# An antibody meets a DUF4279 domain

The target is a DUF4279 domain-containing protein from Hymenobacter. The site is a mostly helical surface with adjoining loops, mixing charged, polar and hydrophobic side chains.

Target sequence: MKYYRLYIGYDKPGFETYDAITQLLGVVPEPWEKHWFSSEQPDSWSYLVVSDDEAPYFDFINIFLDLLEPKLDALLQLGVEKECISLSITYLYTHQCALGFDAQEMLRLGRSGVGLSIDCHEEKDKAR

Starting antibody Fv: VH: EVTLKESGPALVKPTQTLTLTCTFSGFSLSDENMIAGWIRQPPGKALEWLANIWQYDNEFYNPSLKNRLTISKDTSKNQVVLTMTNMDPVDTATYYCARLVPPNFDVWGQGTMVTVSS VL: DIQMTQSPSSLSASVGDRVTITCLASEDIYDLLAWYQQKPGKAPKLLIYAASKLQSGVPSRFSGSGSGTDYTLTISSLQPEDFATYYCQQQLRLSSTFGGGTKVEIK

This is the structural model for those sequences.
């Protein structure tokens, strides 16, 4: 299973900023969940795409940057700082975690100033 | 097919409180994070946004009317309710409910005409 | 609050005419603008969203353009069913605002 996220953190917890990001980007975020040790209100916004191992590679860097780049100035006006925006892939693999990124998408990501996070976990007990 | 229908009184006296109900069909408020709003239109005049209710029941109001408006969801009845206090003849308008699929109002009810007079 | 100034307030046109309606926002709205059509006695209908994207089922004679603060709705060849009032809406802020409307009448 692969989990692709566009993550946007912000300083002042609240649903006003949370819903404003949803309206600005025009996509439905993954459900926010209140946790024992977190604020009663969100301080981050996250858009999730999930794919199984049989699905074609999801081009999340270009697709999430296509979503983000036209709206980046408006996000900054909401009080979002660019260093609080990141893209991620979490890859739960059974045999090999093989990820590749071409030069053009890495250049685009570097110019955007948005971070990339990669998290690979082996699921050893599924091979039966 | 998603449809919305407004219901409430056609006539309200000045100073009374107006309660309008929007009933959704073809879509369940409990199955999705439904976002809905209310918009009014005085006869022969422009559209005026009143209120939205968002996915965690967060409420947003037109700043010029915020102390007179309350919006709520009743997911058990598949309804969104608008309450407006201290009605005045200038509040005579057609009142619409609409579904918000951010950022757009993509489905509108037929509207209900509310007349405020003595 | 973002003020939306729509012009003209009314216009008269003939079938087949090219019609242009403008909407000015008081600040940059980053293409978060919709256009609605409203016929007498009917609810508004979404035509265009994201400044230029055509809603499903809307005829290709409708188009939206613009950026920043200046936006335009164009009807390339006016049809009899297009005589209506048109509204722009900014969608940047949670406090949505509509333009004053443009009534398109038969000449």
């Amino acid at each position: 299973m692969k989990y692709y996220r566009l993550y946007i953190g912000y300083d002042k917890p609240g649903f006003e900023t949370y819903d404003a990001i949803t309206q600005l980007l025009g996509v439905v975020p993954e459900p926010w969940e209140k946790h024992w040790f977190s604020s009663e209100q969100p301080d981050s916004w996250s858009y999730l795409v999930v794919s199984d191992d049989e699905a074609p590679y999801f081009d999340f860097i270009n697709i999430f940057l296509d979503l983000l780049e036209p709206k980046l100035d408006a996000l900054l006006q909401l009080g979002v700082e660019k260093e609080c925006i990141s893209l991620s892939i979490t890859y739960l693999y059974t045999h090999q975690c093989a990820l590749g990124f071409d030069a053009q998408e890495m250049l685009r990501l570097g110019r955007s100033g948005v971070g990339l996070s990669i998290d690979c976990h082996e699921e050893k007990d599924k091979a039966r | 097919e998603v449809t919305l229908k407004e219901s409430g009184p056609a006539l309200v006296k000045p100073t009374q409180t107006l309660t309008l109900t929007c009933t959704f069909s073809g879509f369940s408020l409990s199955d999705e994070n439904m976002i809905a709003g209310w918009i009014r239109q005085p006869p022969g005049k422009a559209l005026e946004w009143l209120a939205n209710i968002w996915q965690y029941d967060n409420e947003f109001y037109n700043p010029s009317l915020k102390n007179r408006l309350t919006i709520s969801k009743d997911t058990s009845k598949n309804q969104v309710v608008l309450t407006m206090t201290n009605m005045d003849p200038v509040d005579t308008a057609t009142y619409y409910c609409a579904r918000l699929v951010p950022p757009n109002f993509d489905v509108w009810g037929q509207g209900t005409m509310v007349t405020v007079s003595s | 609050d973002i003020q939306m100034t729509q012009s003209p307030s009314s216009l008269s046109a003939s079938v087949g005419d090219r019609v242009t309606i403008t909407c000015l926002a008081s600040e940059d709205i980053y293409d978060l603008l919709a256009w609605y059509q409203q016929k007498p006695g009917k609810a508004p209908k979404l035509l265009i969203y994201a400044a230029s994207k055509l809603q499903s089922g809307v005829p290709s004679r409708f188009s939206g353009s613009g950026s920043g603060t200046d936006y335009t709705l164009t009807i390339s060849s006016l049809q009899p069913e297009d005589f209506a009032t048109y509204y722009c809406q900014q969608q940047l802020r949670l406090s949505s605002t509509f333009g004053g409307g443009t009534k398109v009448e038969i000449k």

Every structure here is computed, and every verdict on binding comes from a prediction rather than a measurement. Numbering runs sequentially along each chain. Antibody residues are marked heavy-chain or light-chain, and each candidate is compared with the baseline, the best design so far.

## The light-chain CDR3 loop and a heavy-chain tyrosine

Q: Light-chain Q91 hydrogen-bonds through its backbone to target Q23. What does Q91Y do?

A: Predicted affinity falls sharply, and the antibody cannot be placed reliably on the target. A backbone bond needs no particular side chain, so the trouble may be fitting a bulky ring into the loop.

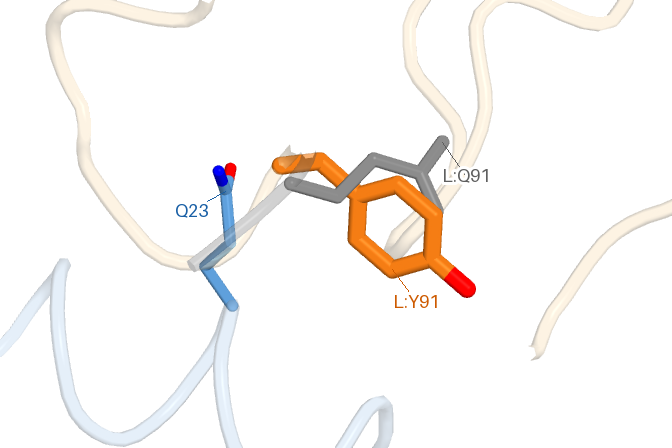
Light-chain Q91Y is overlaid on the earlier pose near target Q23, with the old side chain gray, the new one orange and the target blue. In every panel, a dashed line is a polar contact in that particular model; the text follows the consensus of the predictions, so the two can differ.

Q: Light-chain R93 only grazes target Q23. How does R93L fare?

A: Predicted affinity falls, and the binding geometry becomes uncertain. Arginine's marginal contact does not explain the loss.

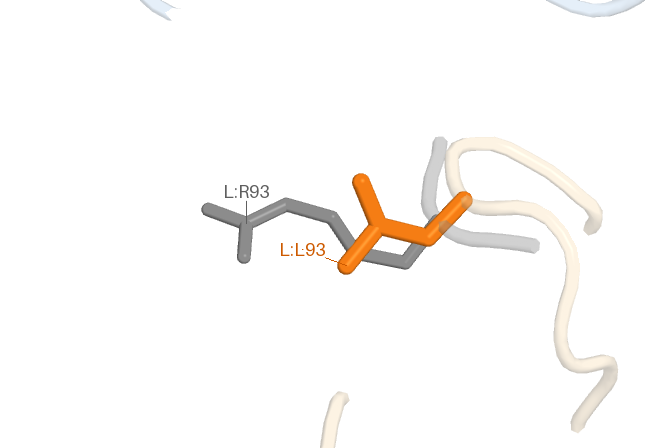
Light-chain R93L is shown, with no target residue near enough to draw.

Q: What if that same light-chain arginine, at the fringe of target Q23, takes the mutation R93S?

A: There is a large fall in predicted affinity, with no dependable model of the complex. Since neither leucine nor serine can stand in, arginine may contribute through charge or loop shape.

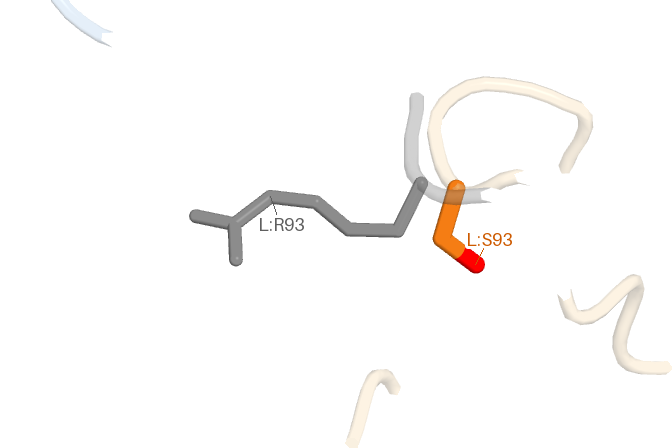
Light-chain R93S appears with no target residue in drawing range.

Q: Heavy-chain Y56 rests on target F15 and hydrogen-bonds to the backbone of target W32. Light-chain L94 lies against target D19, A20 and Q23. What about heavy-chain Y56M + light-chain L94H?

A: Predicted affinity falls steeply, and no trustworthy pose emerges. Methionine lacks tyrosine's ring and hydroxyl, while histidine is more polar than leucine. Either change, or both, could be responsible.

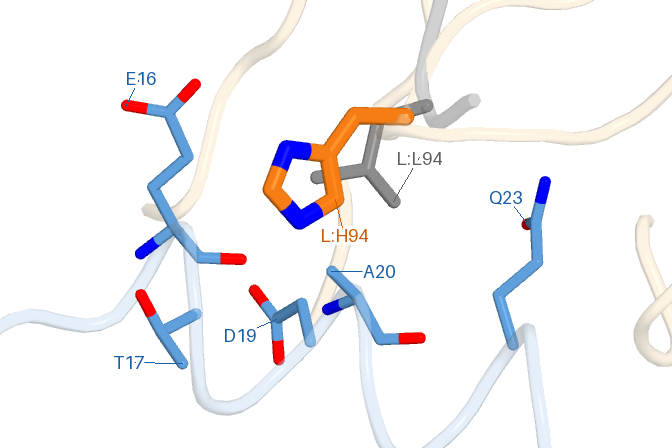
Light-chain L94H is overlaid on the earlier pose near target D19, A20 and Q23.

Q: What does light-chain L94R do alone, replacing the leucine beside target D19, A20 and Q23?

A: It brings a large fall in predicted affinity and leaves the pose unresolved. Despite the nearby acid, a long charged side chain probably fits poorly against the small, nonpolar target A20.

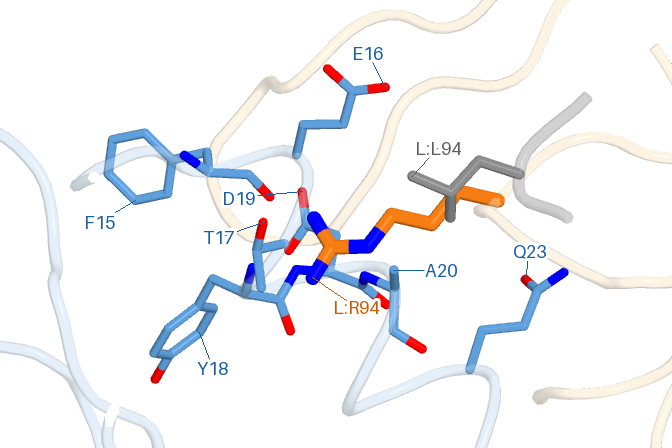
Light-chain L94R is overlaid on the earlier pose near target E16, D19, A20 and Q23.

Q: Back at light-chain Q91, with its backbone bond to target Q23, what does Q91L do?

A: Predicted affinity rises, and this candidate becomes the baseline. The backbone bond survives. Heavy-chain P103 trades packing against target Q23 for a backbone hydrogen bond to it, and light-chain L32 loses contact with target K71. Leucine adds no contact itself, so it may act by adjusting how the loops sit.

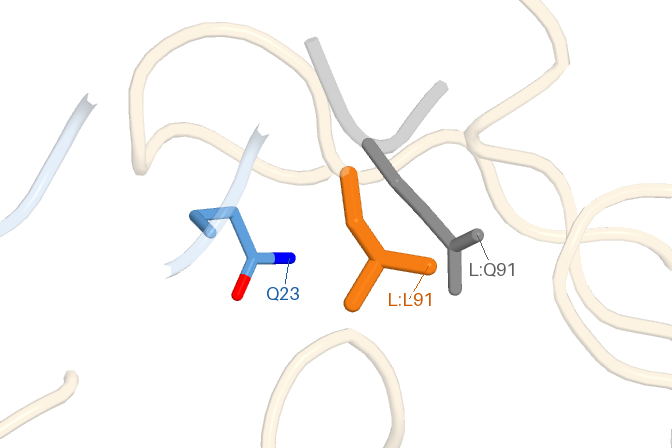
Light-chain Q91L is shown beside target Q23.

## Around the heavy-chain CDR2 loop

Q: Heavy-chain N58 now touches target F15 and hydrogen-bonds to target D19, while light-chain L91 has the backbone bond to target Q23. What follows from heavy-chain N58S + light-chain L91N?

A: The pair raises predicted affinity, and both mutations join the baseline. Serine keeps the bond to target D19 but leaves F15, and asparagine keeps the backbone bond. Compact polar residues may hold these bonds more comfortably, though this candidate cannot divide the credit.

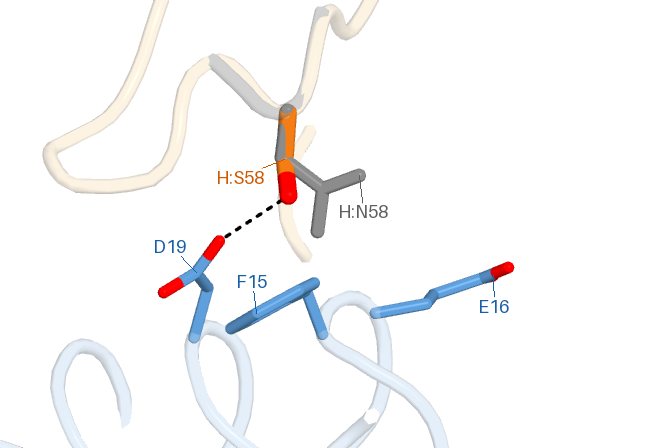
Heavy-chain N58S is shown with target F15, E16 and D19.

Q: Heavy-chain Y56 now nestles among target F15, Y18 and W32, still bonded to the W32 backbone. How does Y56R fare?

A: Predicted affinity falls a long way, and the complex cannot be modelled with confidence. This aromatic cluster probably suits a flat ring better than a flexible, charged chain.

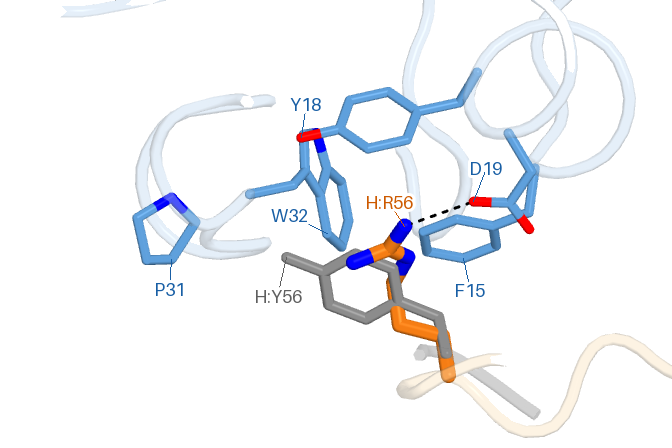
Heavy-chain Y56R is shown with target F15, Y18 and W32.

## The light-chain CDR1 loop

Q: Light-chain Y30 leans on target K71, D73 and A74. What happens when Y30F removes its hydroxyl?

A: Predicted affinity holds about steady, and the baseline keeps tyrosine. Phenylalanine still meets target D73 and A74, though not K71, suggesting that the hydroxyl matters little.

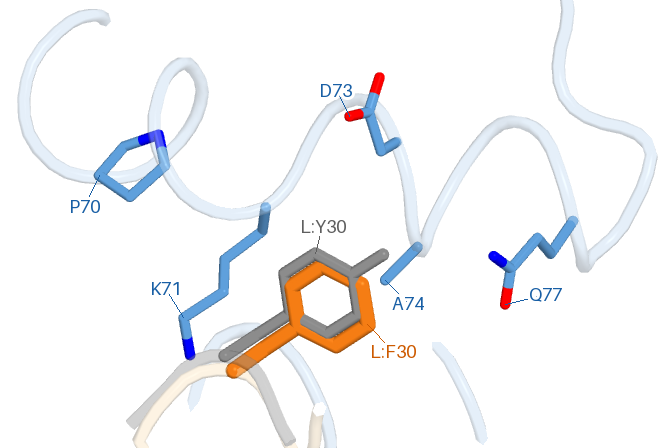
Light-chain Y30F is shown with target K71, D73 and A74.

Q: With light-chain Y30 on that same patch and light-chain N91 backbone-bonded to target Q23, what does Y30F + N91Q do?

A: Predicted affinity falls. The ring touches target D73, A74 and Q77, and glutamine retains the backbone bond. Because Y30F alone is neutral, N91Q is the likely cause. Its contacts offer no explanation, but the longer side chain may fit the loop less well.

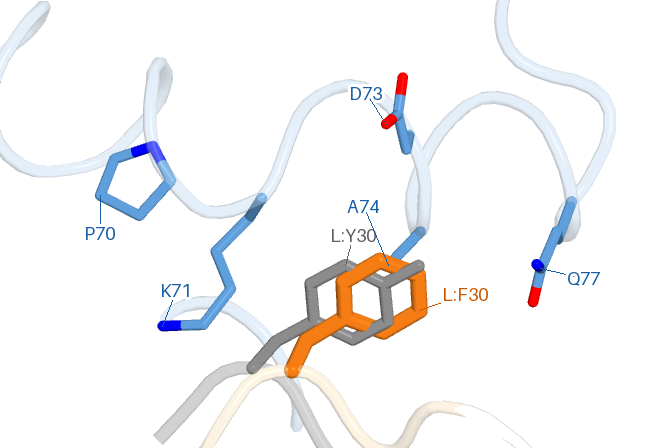
Light-chain Y30F is shown with target D73, A74 and Q77.

## The target's acidic patch

Q: Heavy-chain F60 lies across target E16 and D19. What comes of adding a hydroxyl with F60Y?

A: Predicted affinity rises, and the mutation is carried forward. Tyrosine preserves both contacts and adds a hydrogen bond to target D19. A carboxylate is a good partner for a hydroxyl, which plausibly explains the gain.

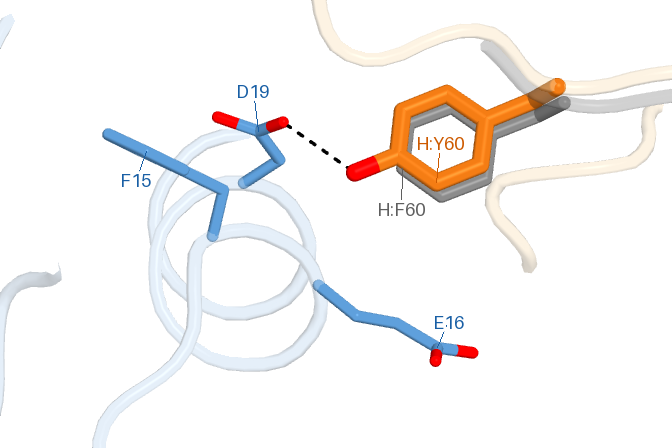
Heavy-chain F60Y is shown with target F15, E16 and D19.

Q: Heavy-chain Y60 covers target E16 and D19 and bonds to the latter. What does Y60G do?

A: The fall in predicted affinity is large. Glycine makes no lasting target contact, and heavy-chain W54 loses target T22. Heavy-chain S58 gains packing against target D19 and a bond to the F15 backbone, and heavy-chain P102 reaches target G26, but these apparently cannot replace the tyrosine.

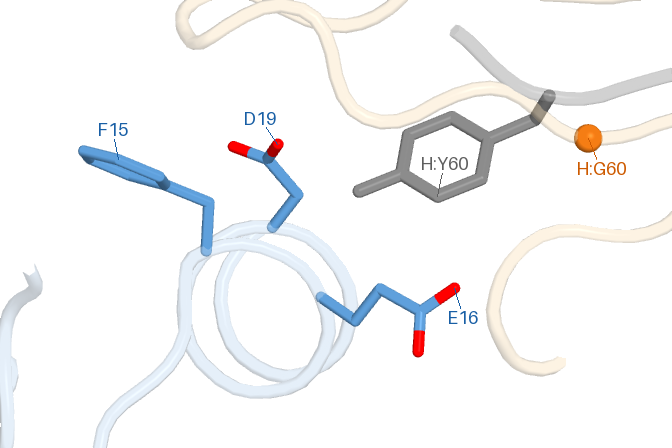
Heavy-chain Y60G is shown with target F15, E16 and D19.

Q: How about heavy-chain Y60S, which swaps the tyrosine on target E16 and D19 for a smaller hydroxyl-bearing residue?

A: Predicted affinity falls. Serine finds no consistent partner, and heavy-chain W54 again loses target T22. The hydroxyl seems useful only when a ring carries it within reach.

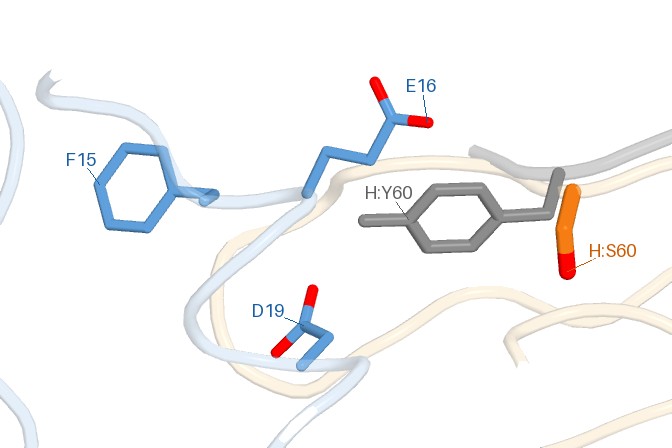
Heavy-chain Y60S is shown with target F15, E16 and D19.

Q: Light-chain L94 now sits against target E16, D19 and A20. What is the effect of L94E?

A: It lowers predicted affinity. Glutamate has no stable hold on the target, although light-chain Y30 gains a backbone hydrogen bond to target K71 and light-chain R93 meets target L78. Lost hydrophobic packing and repulsion from the acids are likely causes. Since arginine also lowers the prediction here, neither charge seems to replace leucine's fit.

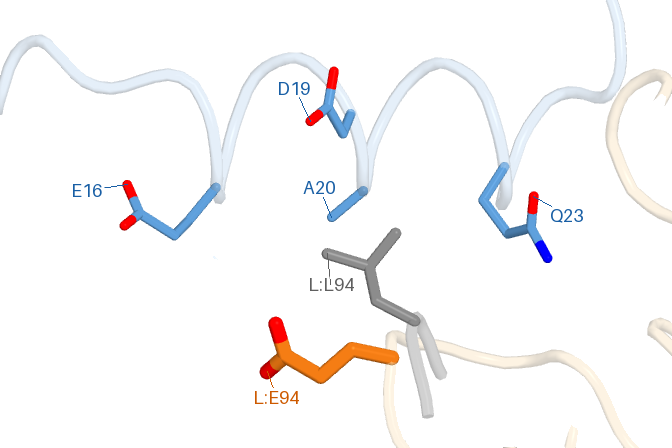
Light-chain L94E is shown with target E16, D19, A20 and Q23.

## Heavy-chain aromatics and the light-chain rim

Q: Heavy-chain W54 spans target D19, T22 and Q23, while light-chain R93 just brushes target Q23. What does heavy-chain W54D + light-chain R93L do?

A: Predicted affinity falls sharply, with no reliable placement of the antibody. Aspartate removes a broad ring and puts negative charge near target D19, which probably hurts. However, light-chain R93L is unfavorable alone on the starting design, so the cost may be shared.

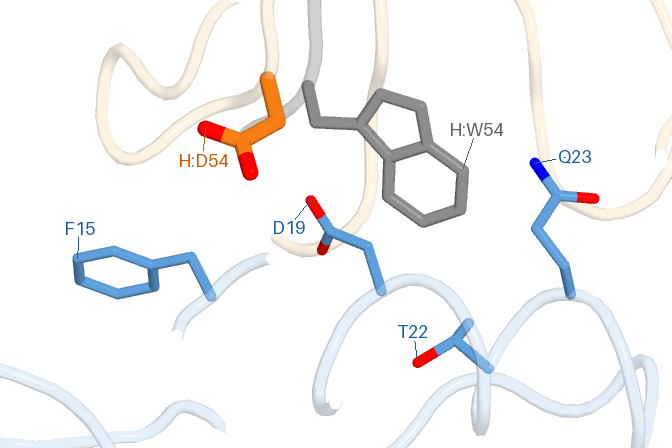
Heavy-chain W54D is shown with target D19, T22 and Q23.

Q: Heavy-chain Y56 engages target F15, Y18 and W32, and light-chain R93 skims target Q23. What about heavy-chain Y56R + light-chain R93P?

A: Predicted affinity falls. The new arginine keeps target F15 and W32, including the backbone bond, but loses Y18. Proline touches target A20, and light-chain Y30 loses target K71. Poorer aromatic packing may contribute. The fall is milder than for heavy-chain Y56R alone, but the baselines differ, so proline cannot be credited.

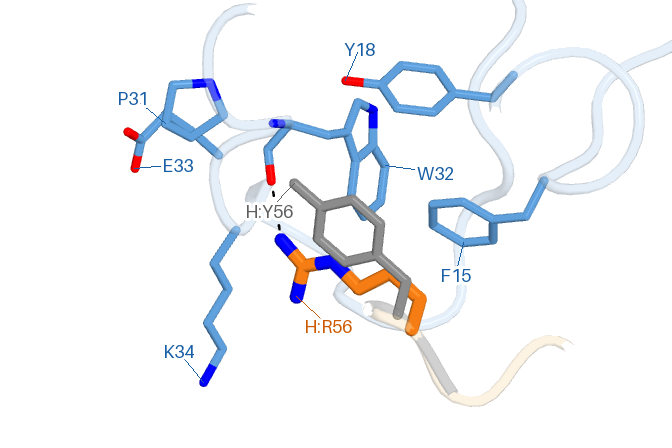
Heavy-chain Y56R is shown with target F15, Y18, P31 and W32.

## The whole interface

The best design carries heavy-chain N58S + F60Y and light-chain Q91N. Its predicted affinity is far above that of the start, and its interface is modelled with confidence.

Its sequence: VH: EVTLKESGPALVKPTQTLTLTCTFSGFSLSDENMIAGWIRQPPGKALEWLANIWQYDSEYYNPSLKNRLTISKDTSKNQVVLTMTNMDPVDTATYYCARLVPPNFDVWGQGTMVTVSS VL: DIQMTQSPSSLSASVGDRVTITCLASEDIYDLLAWYQQKPGKAPKLLIYAASKLQSGVPSRFSGSGSGTDYTLTISSLQPEDFATYYCQQNLRLSSTFGGGTKVEIK

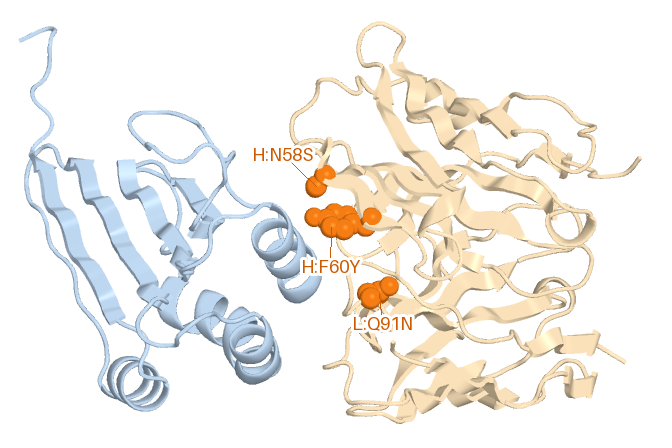
The whole complex shows the target in pale blue, the antibody in pale orange and the side chains that differ from the start as orange spheres.

The predictions favor a binder that covers the target helix from F15 to Q23 with rings and well-placed hydrogen bonds. Heavy-chain W54 spans the helix, heavy-chain Y56 meets the aromatic cluster of target F15, Y18 and W32, and heavy-chain S58 and Y60 both offer hydroxyls to target D19.

On the light chain, they favor hydrophobic leucine at 94, compact asparagine at 91 and arginine at 93, despite its slight contact. Either tyrosine or phenylalanine serves at light-chain 30, against target D73 and A74.

They argue against a bulky ring at light-chain 91, either charge at light-chain 94, arginine at heavy-chain 56 and tiny residues at heavy-chain 60. Although the central patch is acidic, the predicted preference is for close packing and neutral hydrogen-bond donors over added positive charge.